# Side-chain changes in a minibinder against an Impact N-terminal domain-containing protein

The target is the Impact N-terminal domain-containing protein from Saccharomycetales.

Target sequence: MMTLRLFRRYSTITEWHESQVIIDRKSRFQARNVPLSSPEEIPGILKQFLAQHRSIAKNASHPHILAWRVGELSPESTDNKPKFLNIQQGFKDNGESGAGLRLLEHLGQRGVMNKLVIVTRWYGGNPIGALRFRHILNCSFDSLRLSETKK

Starting minibinder: MSIAEQQLRLFDEAERRGDRKALRRYSIAVAISYPYRRYEGLVRKALEVSEKYGFESAARSLAEALREIEQ

Backbone model:
Amino acid sequence: MMTLRLFRRYSTITEWHESQVIIDRKSRFQARNVPLSSPEEIPGILKQFLAQHRSIAKNASHPHILAWRVGELSPESTDNKPKFLNIQQGFKDNGESGAGLRLLEHLGQRGVMNKLVIVTRWYGGNPIGALRFRHILNCSFDSLRLSETKK
Amino acid sequence: MSIAEQQLRLFDEAERRGDRKALRRYSIAVAISYPYRRYEGLVRKALEVSEKYGFESAARSLAEALREIEQ
């Protein structure tokens, strides 16, 4: 439990844009993403995530590796070329050293804005080294691709 | 420009324009990120701002984060 309440309420989340699960040497990786307008929403989003995914909360070795970037849409933006101002960004490794930072760097490279990406890892008992970052990135962008689908 | 340099600029810009709401939001953003030694300067800046402008909850969280970095 957090020792400080730094968040605002977020409406009930019903769509998480779940990636397929990547399995490697018994480790499992899956990502989700949700809209994000302000970092103050993140604690409430995580509370809902864990409440709605009790098996993850109980069994995952790293329930929520995080990365996010938020910004204000510039008046100079167009539908085809959005420009964002005052970009705030952050990450949490959730015990998977280097993962959140690496994910954030790739979100920046791809221009991903106003999403919270959540990656879950279930450790399989066998170390897999640097390949874990590829899995984290692959499932994350799988999730993001799903959220870009209209209709 | 690094993630930390970008965020430090946001603090400086908001302080110059007197935007207390932005300063609070930026301080909270740092407080909820997992602190790394590499980001110690950003954590210290956010703490300094939080103390200066009276963001007590953020200041307590940031002081705790700084202690974790230093261990």
């Amino acid at each position: 439990m957090m020792t400080l309440r730094l968040f605002r309420r977020y409406s009930t989340i019903t769509e998480w844009h779940e990636s397929q699960v990547i399995i490697d040497r018994k480790s499992r990786f899956q990502a989700r993403n949700v809209p994000l307008s302000s970092p103050e929403e993140i604690p409430g989003i995580l509370k809902q995530f864990l409440a709605q995914h009790r098996s993850i909360a109980k069994n995952a070795s790293h329930p929520h590796i995080l990365a996010w970037r938020v910004g204000e849409l510039s008046p100079e933006s167009t539908d085809n070329k959005p420009k964002f101002l005052n970009i705030q960004q952050g990450f949490k490794d959730n015990g998977e050293s280097g993962a959140g930072l690496r994910l954030l760097e790739h979100l920046g490279q791809r221009g991903v804005m106003n999403k919270l990406v959540i990656v879950t890892r279930w450790y399989g008992g066998n170390p897999i080294g640097a390949l874990r970052f590829r899995h984290i990135l692959n499932c994350s962008f799988d999730s993001l691709r799903l959220s870009e689908t209209k209709k | 420009m690094s993630i930390a340099e970008q965020q430090l600029r946001l603090f400086d810009e908001a302080e110059r324009r007197g935007d207390r709401k932005a300063l609070r939001r930026y301080s909270i953003a740092v407080a909820i990120s997992y602190p790394y030694r590499r980001y110690e300067g950003l954590v210290r800046k956010a703490l300094e701002v939080s103390e200066k402008y009276g963001f007590e909850s953020a200041a307590r969280s940031l002081a705790e984060a700084l202690r974790e970095i230093e261990q």

All structures and binding outcomes described here are computational predictions, and none has been measured.

## Binder helices 1 and 2

The R25Y variant is predicted to bind the target worse than the starting design, which is the first incumbent. Binder R25, in helix 2, only grazes target S38, P39, E40 and Q88, and with tyrosine there the binder has no reliable placement. Losing a positive charge near the acidic E40 may matter, although such light contacts explain little.

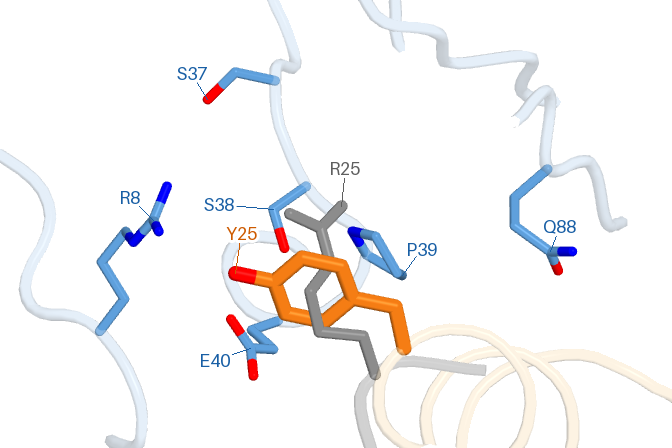
R25Y near target S38, P39, E40 and Q88, with the old side chain in gray, the new one in orange and target residues in blue. Each close-up shows one of several predicted models, with close polar atoms joined by dashes; some don't hold up in repeat predictions, and the text doesn't count them.

In this model, I3V appears to leave the binder worse at binding the target. Binder I3, in helix 1, rests against target Q89 and L104, whereas the variant's position on the target is uncertain. Valine is one carbon shorter and may not reach far enough to preserve that packing.

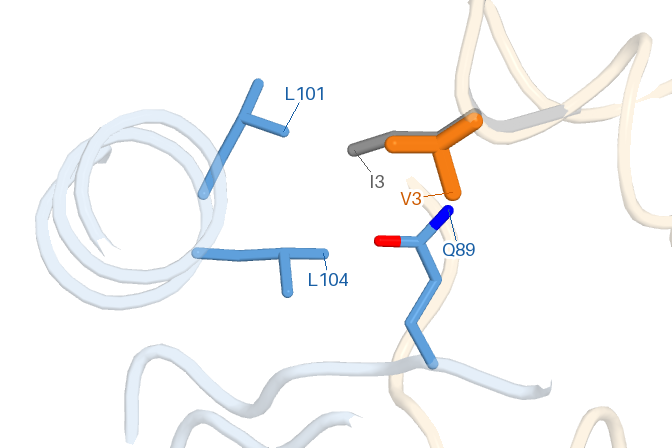
I3V beside target Q89, L101 and L104.

## The binder's loop and helix 4

Once Y39H is in the sequence, affinity is expected to be far lower. Binder Y39 lies in the loop after helix 2 and packs against target F91. The histidine variant yields no dependable complex, perhaps because its smaller, more polar ring is a poor partner for phenylalanine.

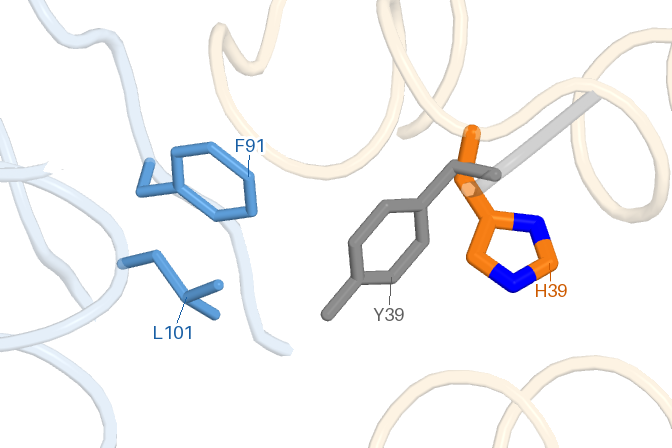
Y39H overlaid on the earlier design's pose, with target F91 and L101.

R60Y, examined next, impairs predicted binding. Binder R60 belongs to helix 4 and has no persistent contact with the target, yet the variant cannot be docked with confidence. The contacts do not account for this result.

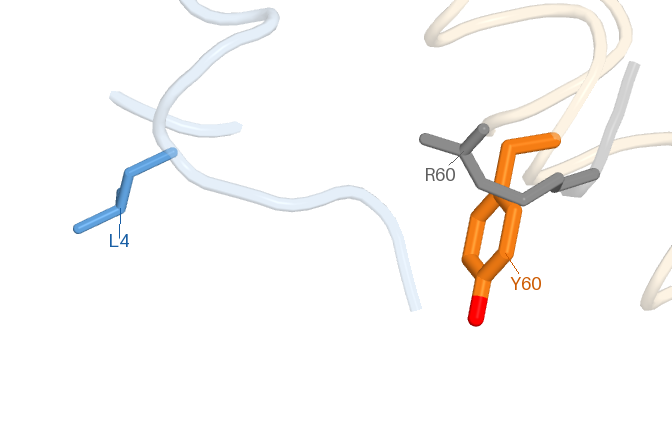
R60Y shown with target L4.

In terms of modelled binding, S33E makes the binder far inferior to the incumbent. Binder S33, at the start of the loop, lightly touches target W68 and the strand residues G90, F91 and K92. The variant has no well-defined binding mode, plausibly because a longer, charged side chain is hard to accommodate so close to the strand.

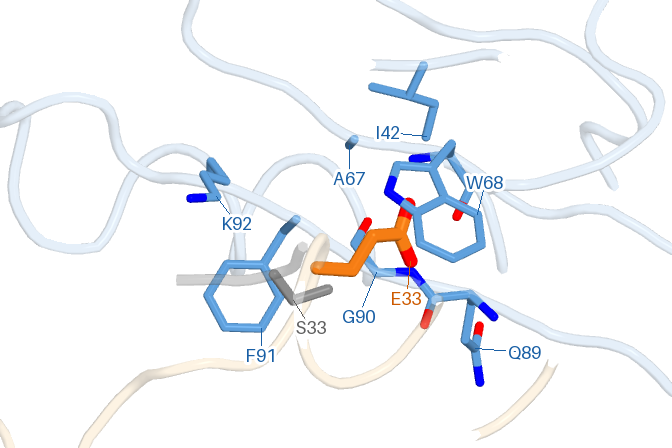
S33E overlaid on the earlier design's pose, with target W68, G90, F91 and K92.

For the Y34N variant, computed binding is far stronger than that of the incumbent, which it replaces. Binder Y34 merely brushes target F91. N34 packs against target F91, K92 and D93, forms a backbone-to-backbone hydrogen bond with F91 and hydrogen-bonds to the backbone of D93. The compact, polar residue seems to let the loop settle against the strand. Elsewhere, binder I28, A29 and Y36 gain packing on target P39, Q88 and L101, respectively.

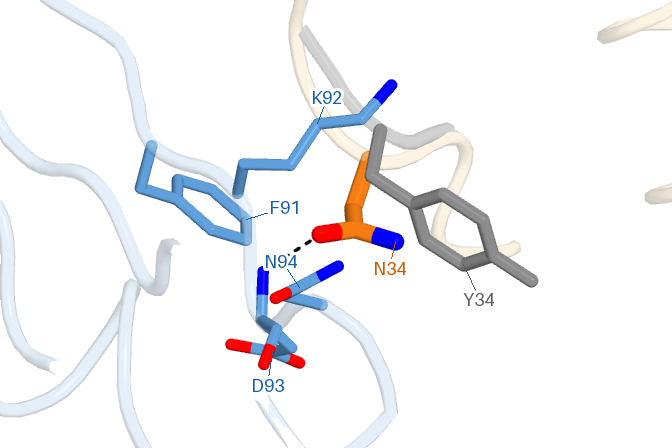
Y34N alongside target F91, K92, D93 and N94.

## The helical face toward target P39 and Q89

The R25L variant is predicted to bind worse than the incumbent. With N34 in place, binder R25 packs on target P39 and forms a salt bridge with target E72. Leucine gives up both and lies against target E40, while binder I32 picks up P39. Since tyrosine also fares worse here, the position appears to favor a long, positively charged side chain.

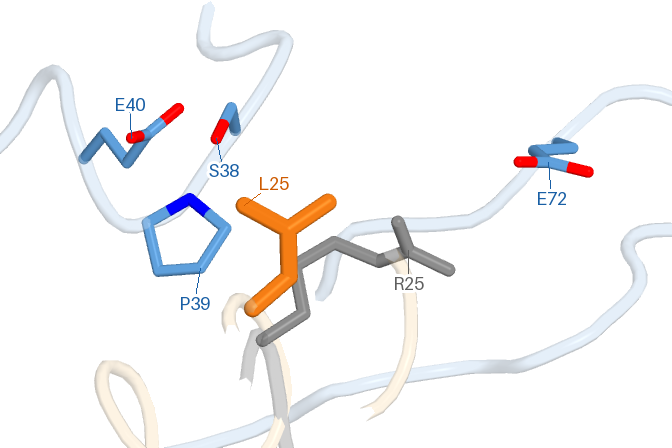
R25L among target S38, P39, E40 and E72.

In this model, A29G appears to improve binding, and the variant becomes the incumbent. Binder A29, in helix 2, packs against target P39 and Q88, whereas glycine only skims these residues and W68. Binder Y26 gains a hydrogen bond to target Q88 involving the backbone, and binder I28 loses its packing on P39. Glycine usually destabilizes a helix, but removing the methyl group may allow this one to seat more favorably.

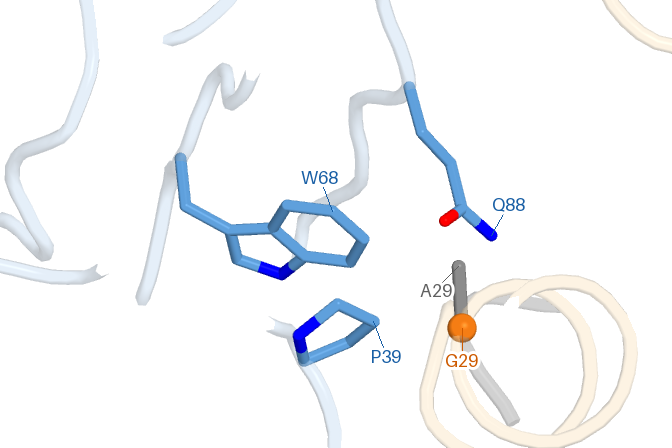
A29G facing target P39, W68 and Q88.

With I3T in the sequence, affinity is expected to be far lower. Binder I3 packs on target Q89 in the incumbent, and the threonine variant finds no convincing pose. Threonine is both shorter and more polar. Together with the valine result, this suggests that the position needs the reach and hydrophobicity of isoleucine.

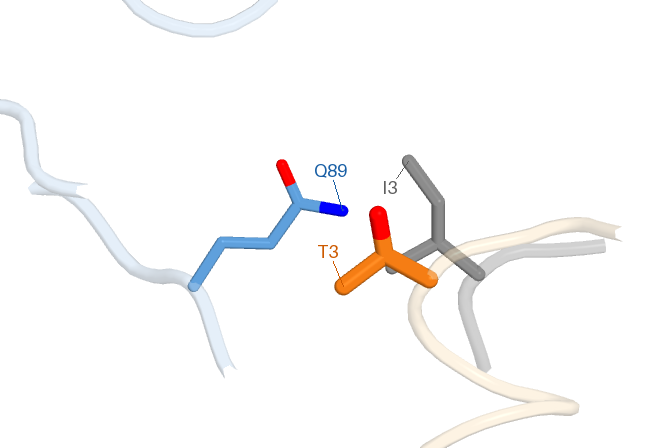
I3T overlaid on the earlier design's pose, with target Q89.

G29M revisits helix 2, and it severely impairs predicted binding. Binder G29 sits just within touching distance of target P39, W68 and Q88, and with methionine the arrangement of the complex is unresolved. The ordering of glycine, alanine and methionine implies that there is very little room for a side chain here.

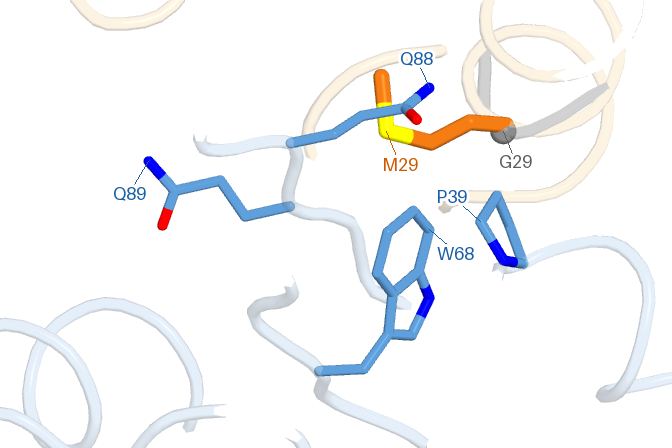
G29M overlaid on the earlier design's pose, with target P39, W68, Q88 and Q89.

In terms of modelled binding, I32F leaves the binder far inferior to the incumbent. Binder I32, late in helix 2, packs against target I42 and W68. Phenylalanine keeps I42 and reaches target L46 and L66 but loses W68, and binder R25 comes away from target S38. The ring may displace the helix, so that reaching further hydrophobic residues costs more than it returns.

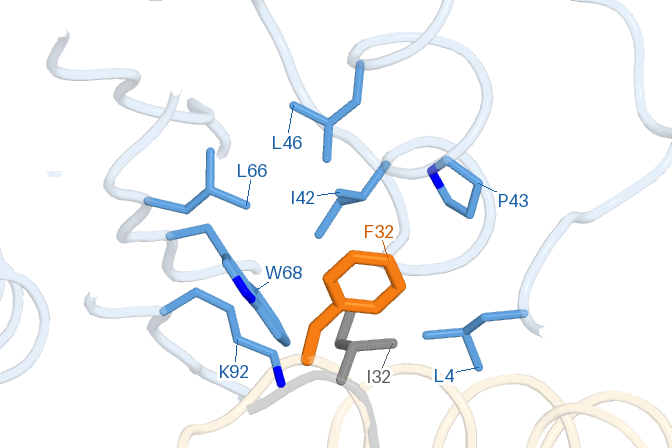
I32F among target I42, L46, L66 and W68.

## Target F91 and the helix bearing E40

The Y39W variant has stronger computed binding than the incumbent and takes its place. Where tyrosine packs on target F91 alone, binder W39 also covers target G90 and L104. Binder I32 gains packing on target P43, although binder N34 loses its packing on target D93 and binder Y36 loses hydrogen bonds to target D93 and the G98 backbone. The larger nonpolar surface apparently outweighs these losses, consistent with the poor showing of histidine.

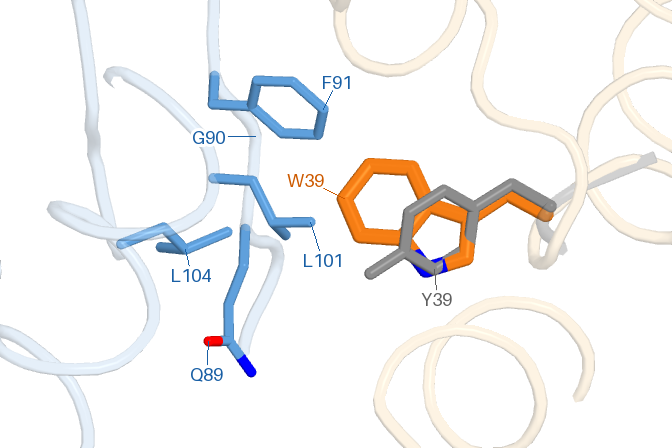
Y39W against target G90, F91, L101 and L104.

The R24K variant is predicted to bind about as well as the incumbent, and it is not carried forward. Binder R24, in helix 2, makes only marginal contact with target E40, and lysine has no lasting target contact. The change preserves the charge and probably sacrifices little.

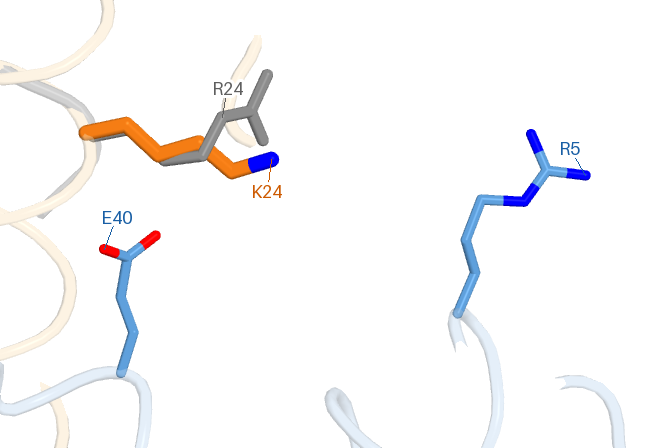
R24K near target R5 and E40.

In this model, I32E appears to leave the binder far worse at binding. Binder I32 now packs on target P43 and W68 and has a backbone hydrogen bond to target K92. No trustworthy pose emerges with glutamate, which would place a charge in largely nonpolar surroundings. Given the phenylalanine result, both shape and hydrophobicity seem to matter here.

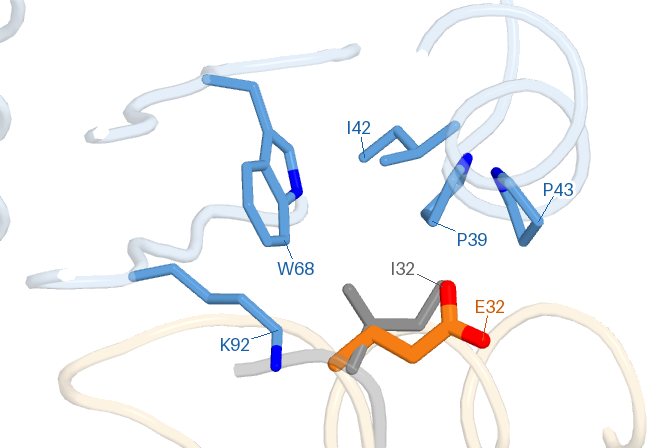
I32E overlaid on the earlier design's pose, with target I42, P43, W68 and K92.

Once I28E is introduced, affinity is expected to be essentially unchanged, and the incumbent stands. Binder I28, in helix 2, packs on target E40, and glutamate brings a like charge close to that residue. Binder I32 meanwhile shifts from target P43 to P39. The contacts do not explain why repulsion costs so little, though solvent exposure could soften it.

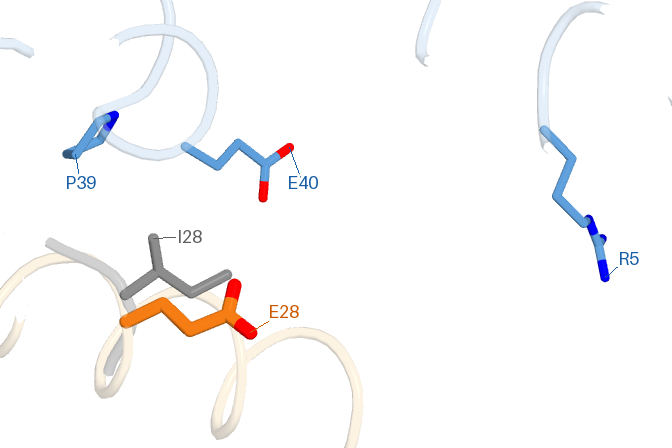
I28E next to target R5, P39 and E40.

## Binder helix 1 along target N86 to Q89

Q7F, the next change, greatly impairs predicted binding. Binder Q7, in helix 1, lies against target Q88, and the phenylalanine variant has no secure placement. A broad, rigid ring may not fit between the helix and the target strand.

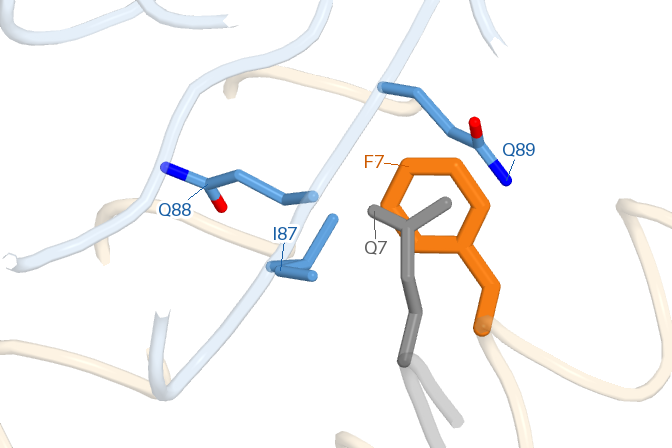
Q7F beside target I87, Q88 and Q89.

In terms of modelled binding, Q7M makes the binder superior to the incumbent, and the change is retained. Packing at this position moves from target Q88 to Q89. Binder I3 gains packing on target L104, binder Q6 a hydrogen bond to Q89, and binder L10 packing on Q88, while binder R25 and W39 lose packing on target E40 and G90, respectively. Methionine is nonpolar like phenylalanine but slender and flexible, which may help the whole helix lie along the strand.

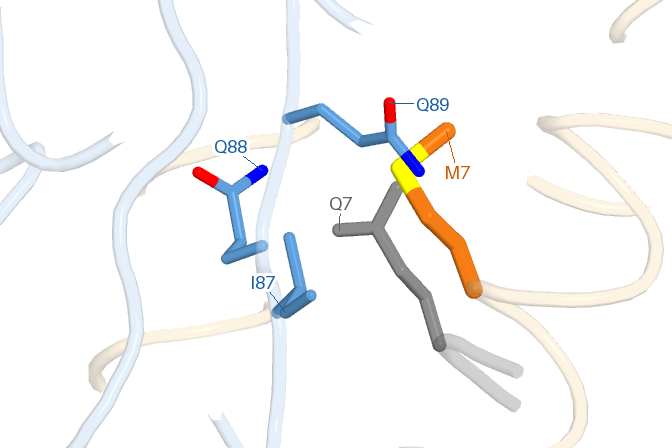
Q7M beside target I87, Q88 and Q89.

For the R17Y variant, computed binding is far weaker than that of the incumbent. Binder R17, late in helix 1, scarcely meets target N86, and the variant's binding mode is undetermined. So slight a contact does not explain so large a loss.

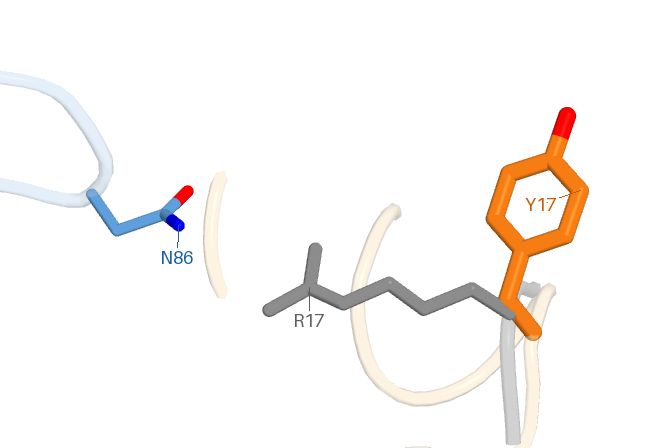
R17Y overlaid on the earlier design's pose, with target N86.

## The resulting complex

The best design overall carries Q7M+A29G+Y34N+Y39W. It is predicted to bind far better than the starting design, with a confidently modelled interface.

Final sequence: MSIAEQMLRLFDEAERRGDRKALRRYSIGVAISNPYRRWEGLVRKALEVSEKYGFESAARSLAEALREIEQ

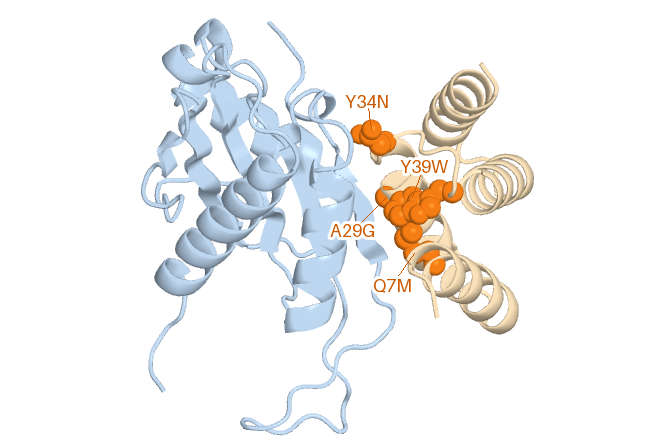
The whole final complex, with the target in pale blue, the binder in pale orange and side chains that differ from the start as orange spheres.

## What the target wants from a binder

Along the target strand from Q88 to K92, the predictions favor close, complementary packing. In binder helix 1, this means isoleucine at position 3 against target Q89 and L104, and a flexible, nonpolar methionine at 7 against Q89. Binder Q6 hydrogen-bonds to Q89, and binder L10 and Y26 pack on Q88, although these positions are untested.

Around target F91, the predictions favor asparagine at binder position 34, which hydrogen-bonds to the target backbone and gives the largest modelled gain. They also favor a large aromatic residue at 39, where tryptophan spans target F91 and L104. Binder Y36 adds packing on target F91 and L101.

In binder helix 2, they favor arginine at 25 for the salt bridge to target E72, glycine at 29, and isoleucine at 32 against target P43 and W68. Positions 24 and 28 tolerate the changes tried, although R24 forms a salt bridge with target E40 in the final model.

The predictions disfavor shorter or polar residues at binder position 3, histidine at 39, phenylalanine at 7 or 32, bulk at 29, glutamate at 32 or 33, and loss of the charge at 25. They also favor keeping binder R17 and R60 over tyrosine, for reasons the contacts do not reveal.